Designing a nanobody against an Acidithiobacillus transcriptional regulator

A phenylalanine on a helix is the most distinctive residue of this site on the target, a transcriptional regulator from Acidithiobacillus, possibly just one domain of it. The binder is a nanobody. Every structure and outcome here comes from computation, judged at the modelled interface, and none is measured.

Target: MNLISYLDEFGNSALAQALGVTPSLISQWKTGRRNISPESAIRIERATAGAVTRAELRPDIFGPLGGIRDQGAV

Starting nanobody: QVQLVESGGGLVQAGDSLRLSCAASGLTFSSSIMGWFRQAPGREREFVASIRVSSGKTYGTDSVKGRFAISRDNAKNTMYLQMNSLKPEDTAVYYCAAVDLSTPPAVFSYWGQGTQVTVSS

A model of the two together, with the target as the first chain:
Amino acid sequence: MNLISYLDEFGNSALAQALGVTPSLISQWKTGRRNISPESAIRIERATAGAVTRAELRPDIFGPLGGIRDQGAV
Amino acid sequence: QVQLVESGGGLVQAGDSLRLSCAASGLTFSSSIMGWFRQAPGREREFVASIRVSSGKTYGTDSVKGRFAISRDNAKNTMYLQMNSLKPEDTAVYYCAAVDLSTPPAVFSYWGQGTQVTVSS
Repeated sequence: MNLISYLDEFGNSALAQALGVTPSLISQWKTGRRNISPESAIRIERATAGAVTRAELRPDIFGPLGGIRDQGAV
Repeated sequence: QVQLVESGGGLVQAGDSLRLSCAASGLTFSSSIMGWFRQAPGREREFVASIRVSSGKTYGTDSVKGRFAISRDNAKNTMYLQMNSLKPEDTAVYYCAAVDLSTPPAVFSYWGQGTQVTVSS
């Protein structure tokens, strides 16, 4: 599932409670106002039992082309 | 006490169909989200599909979309996974899992023992 679909079904507060973070942070992730760190992506995957994967959250790091930078940027 | 019991696994050939069942007890089935996960040897467990029992709304992972269908029978407190056009890549232990929405936190907290599905070519 993508994060938006997961949160629509399970609620922001459920994930916030499982992660020990505020519902405000979950809302910021949902809307894209805050980037999801690689470590937070792993924690979300574990808290959702793999329903939302780290590769879904950060395809640039964990996807099939993970670790290959777009345009070689630094 | 919550119990989830999977059944219907087995050995089949590629292209065959199989129907998995998950009987739930000890939770409020009507207020639950039921899900299927699978784990192949040497791989991490992956999400397959889920159903919100109250609405019947479903989600499925892209690798099984169009081939697998999740459903439930409220009278039997049972969730099903209809698996069509099976491939050797679908070989895994399939786990039933549940979220009890009446008992925080609303995460997959309850797990069955799993049923083996083996698809030979």

Numbering runs sequentially along each chain, without an antibody scheme. That phenylalanine is target F10, and it starts out against binder I33, V99 and F108. Beside it, target E9 meets the binder's CDR2 loop, while the binder's framework covers target A49 and A51. Each candidate carries substitutions in the binder and is compared with the working design, the best so far.

1. Q: Would you expect K57R/S102R to help this binder engage the target? A: Yes, it is predicted to help. In CDR2, R57 keeps the salt bridge that lysine makes with target E9. In CDR3, position 102 has no lasting target contact before or after. Arginine may pair better with the glutamate, but neither substitution is tried alone, so neither can take the credit. Both enter the working design.

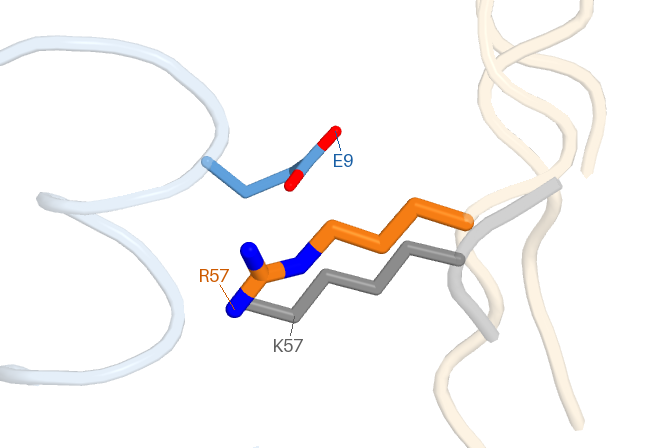
K57R beside target E9, with the old side chain in gray, the new one in orange and target residues in blue. Throughout, dashed lines are the polar contacts of just the one model drawn; the description keeps to bonds found in a majority of the models.

2. Q: In which direction does I33V push binding? A: Nowhere much; predicted binding stays about level. This CDR1 residue rests against target F10 as either isoleucine or valine, so the extra carbon seems dispensable. The working design keeps I33.

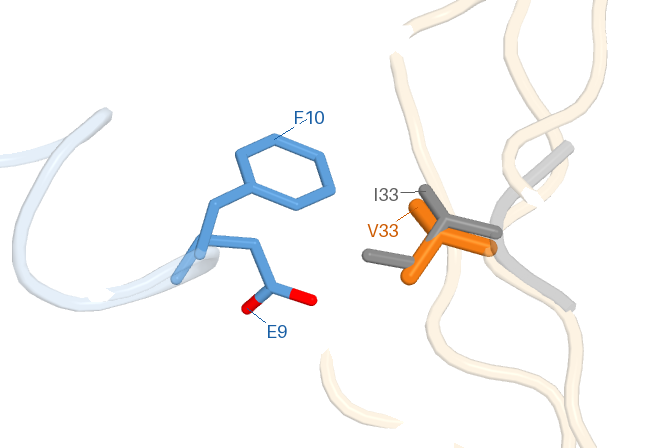
I33V with target E9 and F10.

3. Q: Is Y59F/F108N something I'd regret ordering? A: Probably; predicted binding gets far worse, and the model cannot place the binder reliably. In CDR2, Y59 lies across target M1, S5 and E9, while CDR3's F108 meets target F10. Losing the tyrosine hydroxyl, trading an aromatic ring for a polar amide, or both could be responsible.

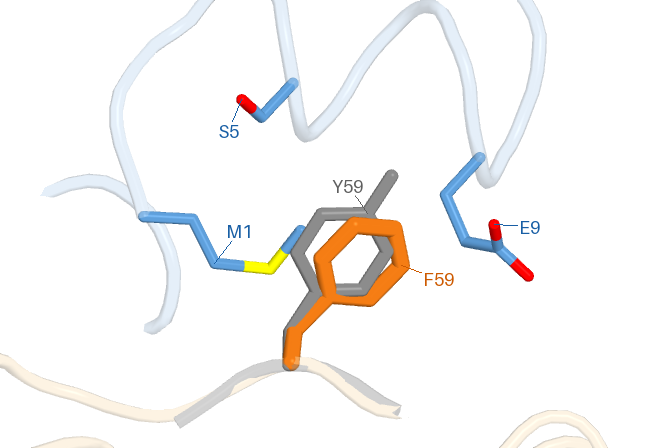
Y59F laid onto the earlier design's pose, with target M1, S5 and E9.

4. Q: Is Y59L/P105R an improvement or a regression? A: A large predicted regression, with no dependable binding position. Leucine removes the flat ring that covers target M1, S5 and E9. Arginine puts a long, charged chain where CDR3's compact P105 touches target Q17 and A18. Either could spoil the fit.

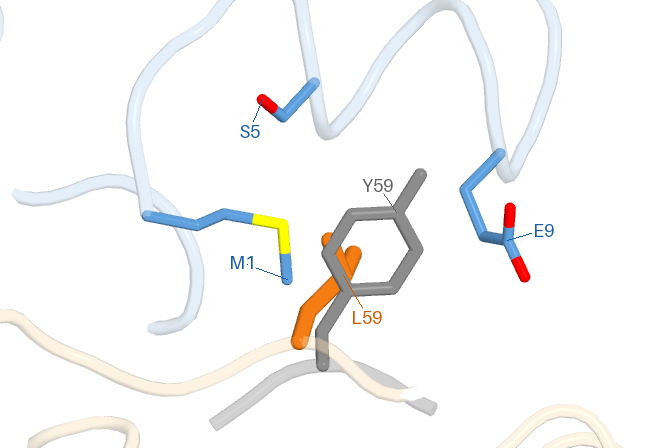
Y59L with target M1, S5 and E9.

5. Q: Would you expect P105M to help engagement? A: No, it is predicted to hinder it badly, leaving the complex uncertain. Methionine is nonpolar, yet fails to stand in for proline against target Q17 and A18. Proline restricts the backbone, so it may hold CDR3 in shape as well as supplying a compact contact.

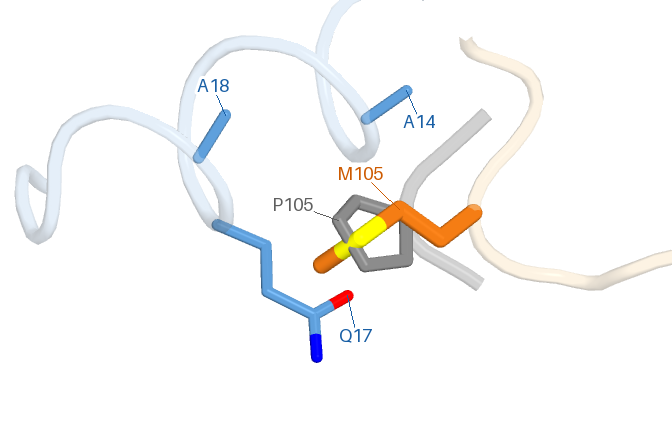
P105M with target A14, Q17 and A18.

6. Q: Which way does V99P move binding? A: Sharply downward in the prediction, with no convincing placement of the binder. V99 sits early in CDR3, against target F10. Proline removes both the branched side chain and a backbone hydrogen-bond donor, which may distort the base of the loop.

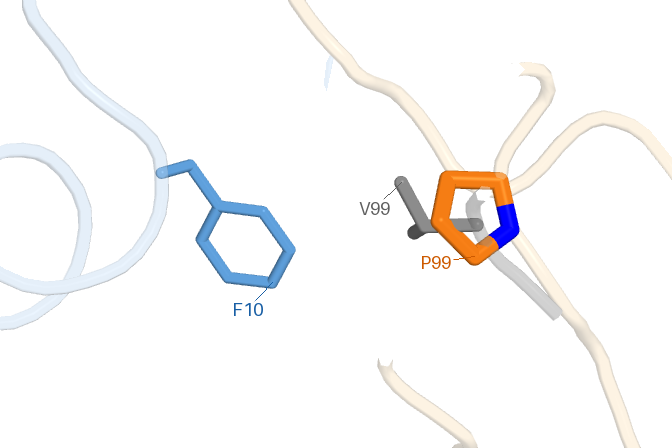
V99P laid onto the earlier design's pose, with target F10.

7. Q: Would I regret ordering A106P/F108L? A: Probably; computed binding is far worse and the docking becomes unreliable. Binder A106 only grazes target Y6, F10 and A14, but proline could bend CDR3 there. Leucine at 108 stays hydrophobic but gives up the ring that meets target F10. The effects cannot be separated.

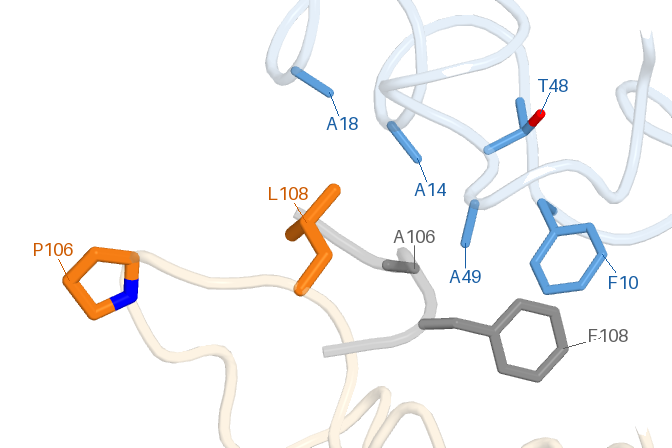
A106P/F108L laid onto the earlier design's pose, with target F10, A14, A18, T48 and A49.

8. Q: Does V99K improve on the working design or fall behind it? A: It falls far behind in predicted binding, without a trustworthy complex. Lysine brings a charge to valine's nonpolar contact with target F10, and shielding that charge from water is probably costly.

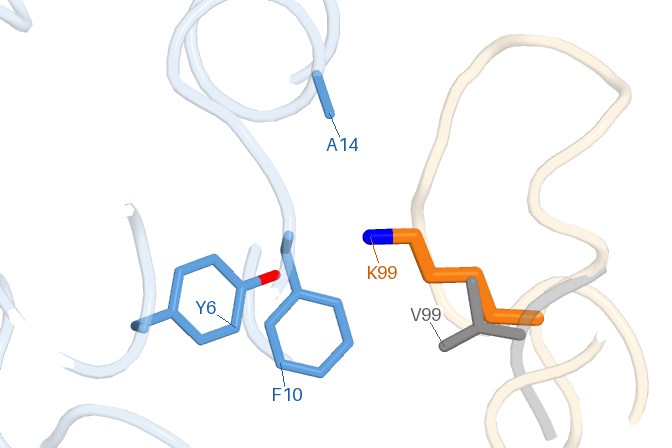
V99K with target Y6, F10 and A14.

9. Q: Should R52D help the binder engage? A: No, modelled engagement suffers greatly, and no clear arrangement emerges. In CDR2, R52 forms a salt bridge with target E9 and a hydrogen bond to its backbone. Aspartate is probably too short for the hydrogen bond, and it would repel the glutamate.

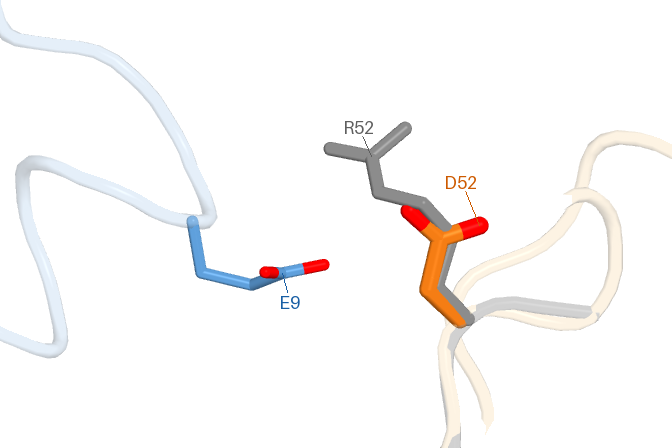
R52D laid onto the earlier design's pose, with target E9.

10. Q: In which direction does V99Y push binding? A: Steeply downward, by prediction, with the binder's position left in doubt. An aromatic partner can suit a phenylalanine, but tyrosine is much bulkier than valine and probably overfills this space beside target F10.

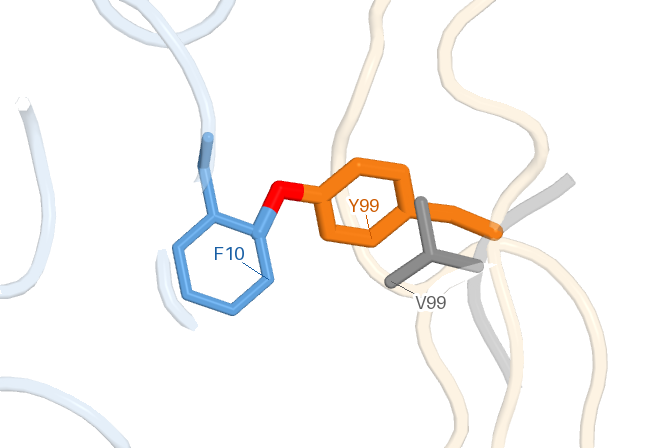
V99Y with target F10.

11. Q: Is P104L an order I'd regret? A: Probably; predicted binding gets worse. In CDR3, P104 merely brushes target Q17, and leucine makes fuller contact with it. Contacts therefore do not explain the decline; the loop may miss proline's stiffness.

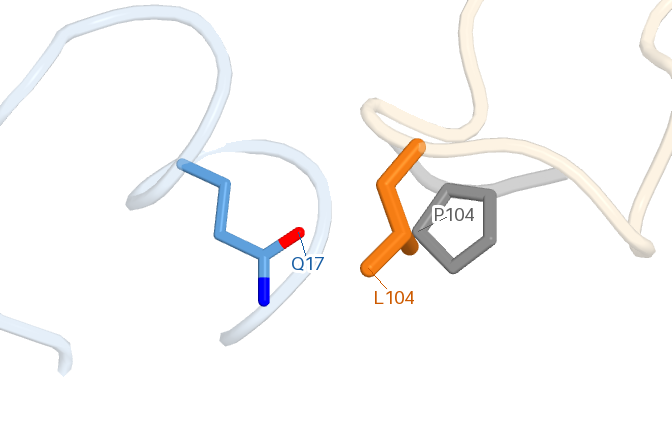
P104L with target Q17.

12. Q: Is P104L/A106Q an improvement or a regression? A: A large predicted regression. L104 again leans on target Q17, and Q106 skims target Y6, F10 and A14 much as alanine does. Since P104L alone costs less, A106Q appears to add to the damage. The contacts show no cause, though a larger, polar side chain may suit this mostly nonpolar patch poorly.

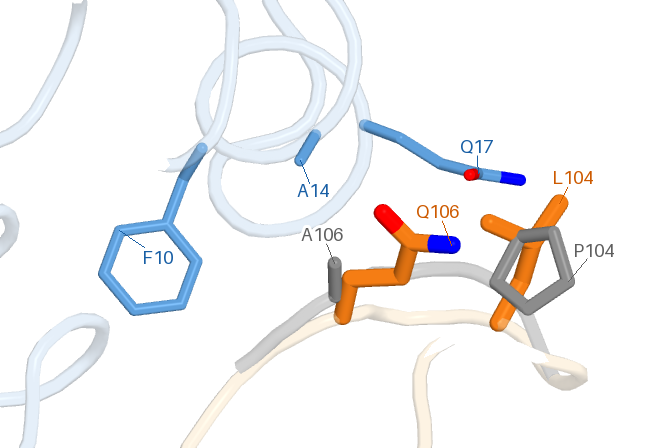
P104L/A106Q with target F10, A14 and Q17.

13. Q: Would you expect V107I to help engagement? A: Yes, the prediction says it should. In CDR3, V107 makes only glancing contact with target Y6, A14, A18 and A47. Isoleucine settles against A18, so its extra carbon plausibly closes a small gap over that alanine. V107I joins the working design.

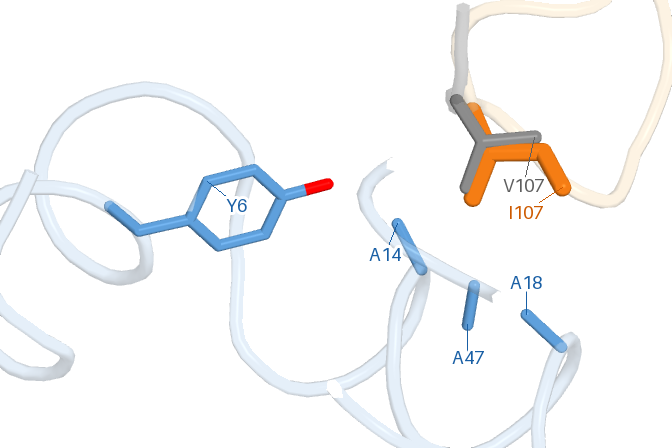
V107I with target Y6, A14, A18 and A47.

14. Q: With I107 in place, which way does V99P push binding? A: Far downward in the prediction, as before, and the binder finds no reliable position. The change at 107 does not make up for what proline presumably does to the loop and to valine's contact with target F10.

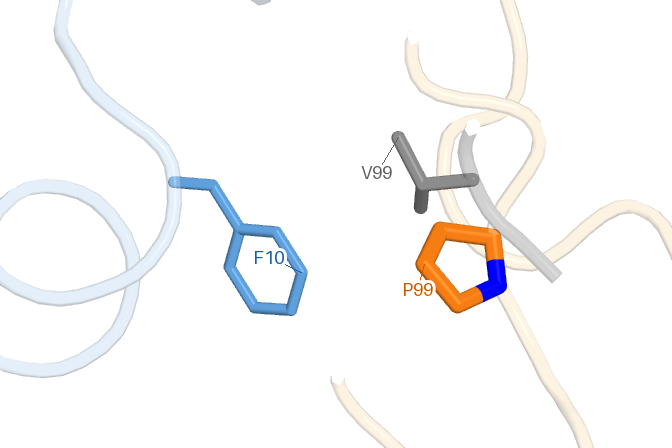
V99P with target F10.

15. Q: Would I regret ordering V99I? A: No, it improves predicted binding. Isoleucine keeps the contact with target F10, and new framework contacts appear: binder F47 reaches F10, while binder R45 lies against target A49 and hydrogen-bonds to its backbone. Unlike proline, lysine or tyrosine, isoleucine preserves valine's branched, nonpolar character, and its small extra bulk may seat the binder better. V99I is carried forward.

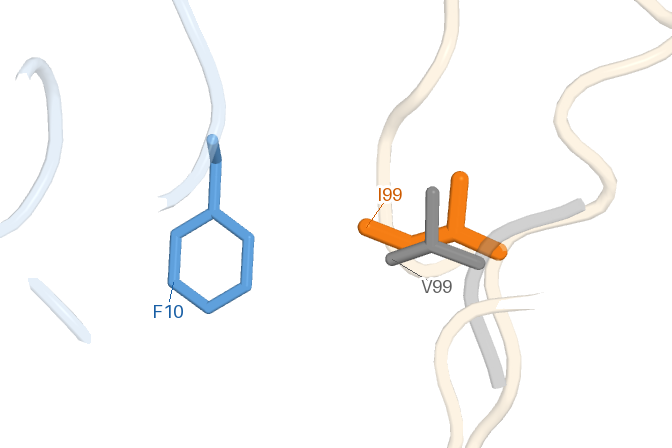
V99I with target F10.

16. Q: Is R52W a step forward or back? A: A long step back in computed binding, with no credible docking. In the working design, R52 hydrogen-bonds to the backbone of target E9. Tryptophan, like aspartate, lacks arginine's flexible reach and positive tip, which this spot seems to need.

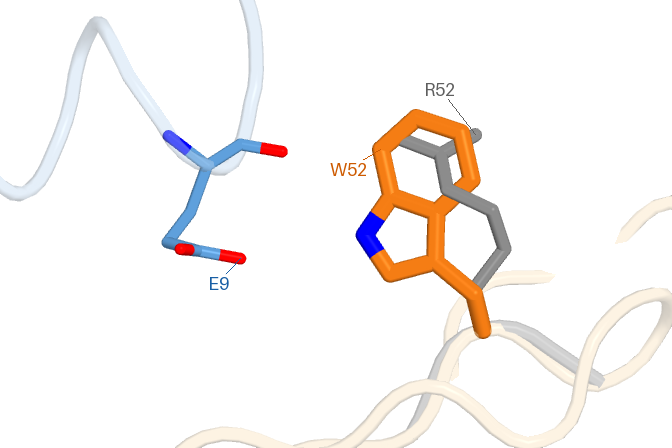
R52W laid onto the earlier design's pose, with target E9.

17. Q: Would you expect S50G to help the binder engage? A: No, it is predicted to hinder engagement severely, and the placement becomes uncertain. Small as it is, CDR2's S50 sits against target F10. Glycine may leave a gap beside the ring or loosen the backbone.

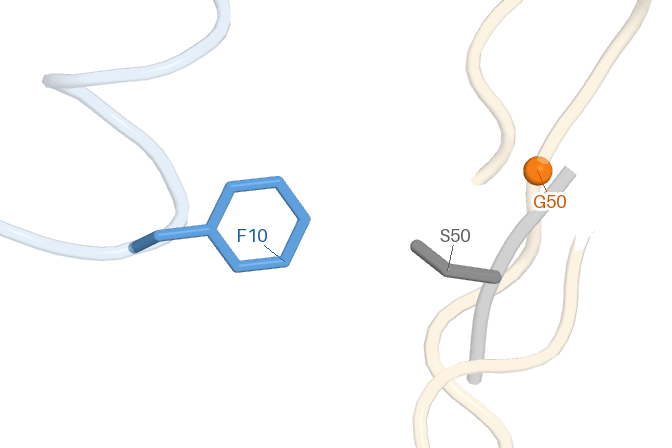
S50G with target F10.

18. Q: In which direction does S50N/F108W push binding? A: Far downward, as modelled, without a well-defined complex. Both original residues touch target F10, and both replacements are larger. Crowding is a plausible cause, though it cannot be pinned on either substitution.

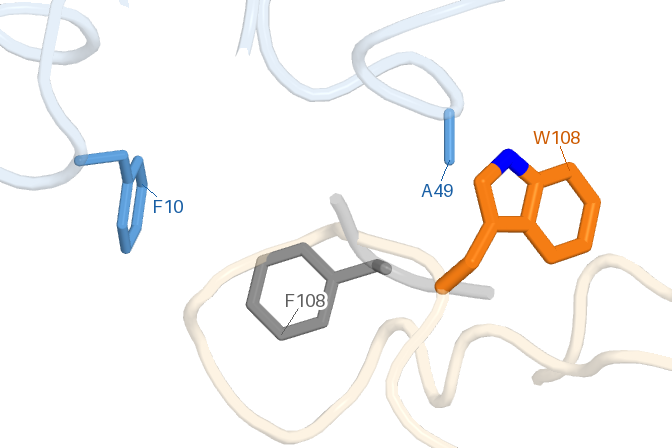
F108W with target F10 and A49.

The best design overall is candidate 15, which carries K57R/V99I/S102R/V107I. Its predicted binding is far better than the starting nanobody's, and its interface is modelled with confidence.

Final nanobody: QVQLVESGGGLVQAGDSLRLSCAASGLTFSSSIMGWFRQAPGREREFVASIRVSSGRTYGTDSVKGRFAISRDNAKNTMYLQMNSLKPEDTAVYYCAAIDLRTPPAIFSYWGQGTQVTVSS

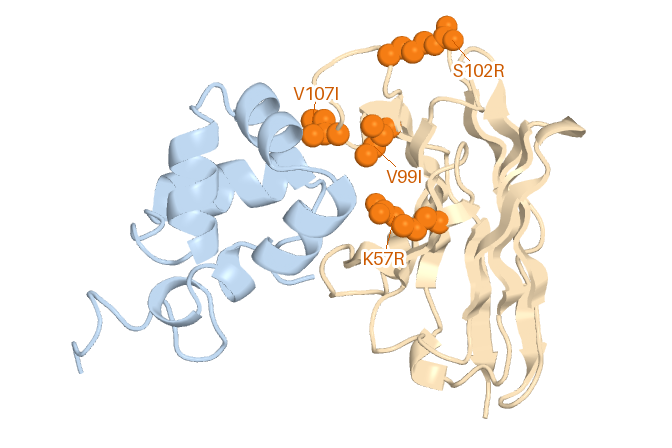
The whole final complex, with the target in pale blue, the binder in pale orange and side chains that differ from the start as orange spheres.

What does this target want from a binder? Above all, the predictions favor a close-fitting, mostly nonpolar cradle for target F10, built from binder I33, F47, S50, I99 and F108. They prefer isoleucine at 99, accept isoleucine or valine at 33, and favor keeping serine at 50. F108 and Y59 look worth keeping too, although each is only changed alongside another residue.

At target E9, the predictions favor long, positive side chains, with binder R52 bonding to the backbone and R57 pairing with the charge. Along target Q17 and A18, they favor the CDR3 prolines at 104 and 105, alanine at 106 and isoleucine at 107. Framework residues F37, R45, F47 and W111, none of them varied here, cover the target loop around A49 and A51.

The predictions disfavor proline, charge or a large ring at 99, glycine at 50, an acidic or bulky aromatic residue at 52, and replacing either CDR3 proline. They reward small changes that keep a contact's chemistry while refining its fit.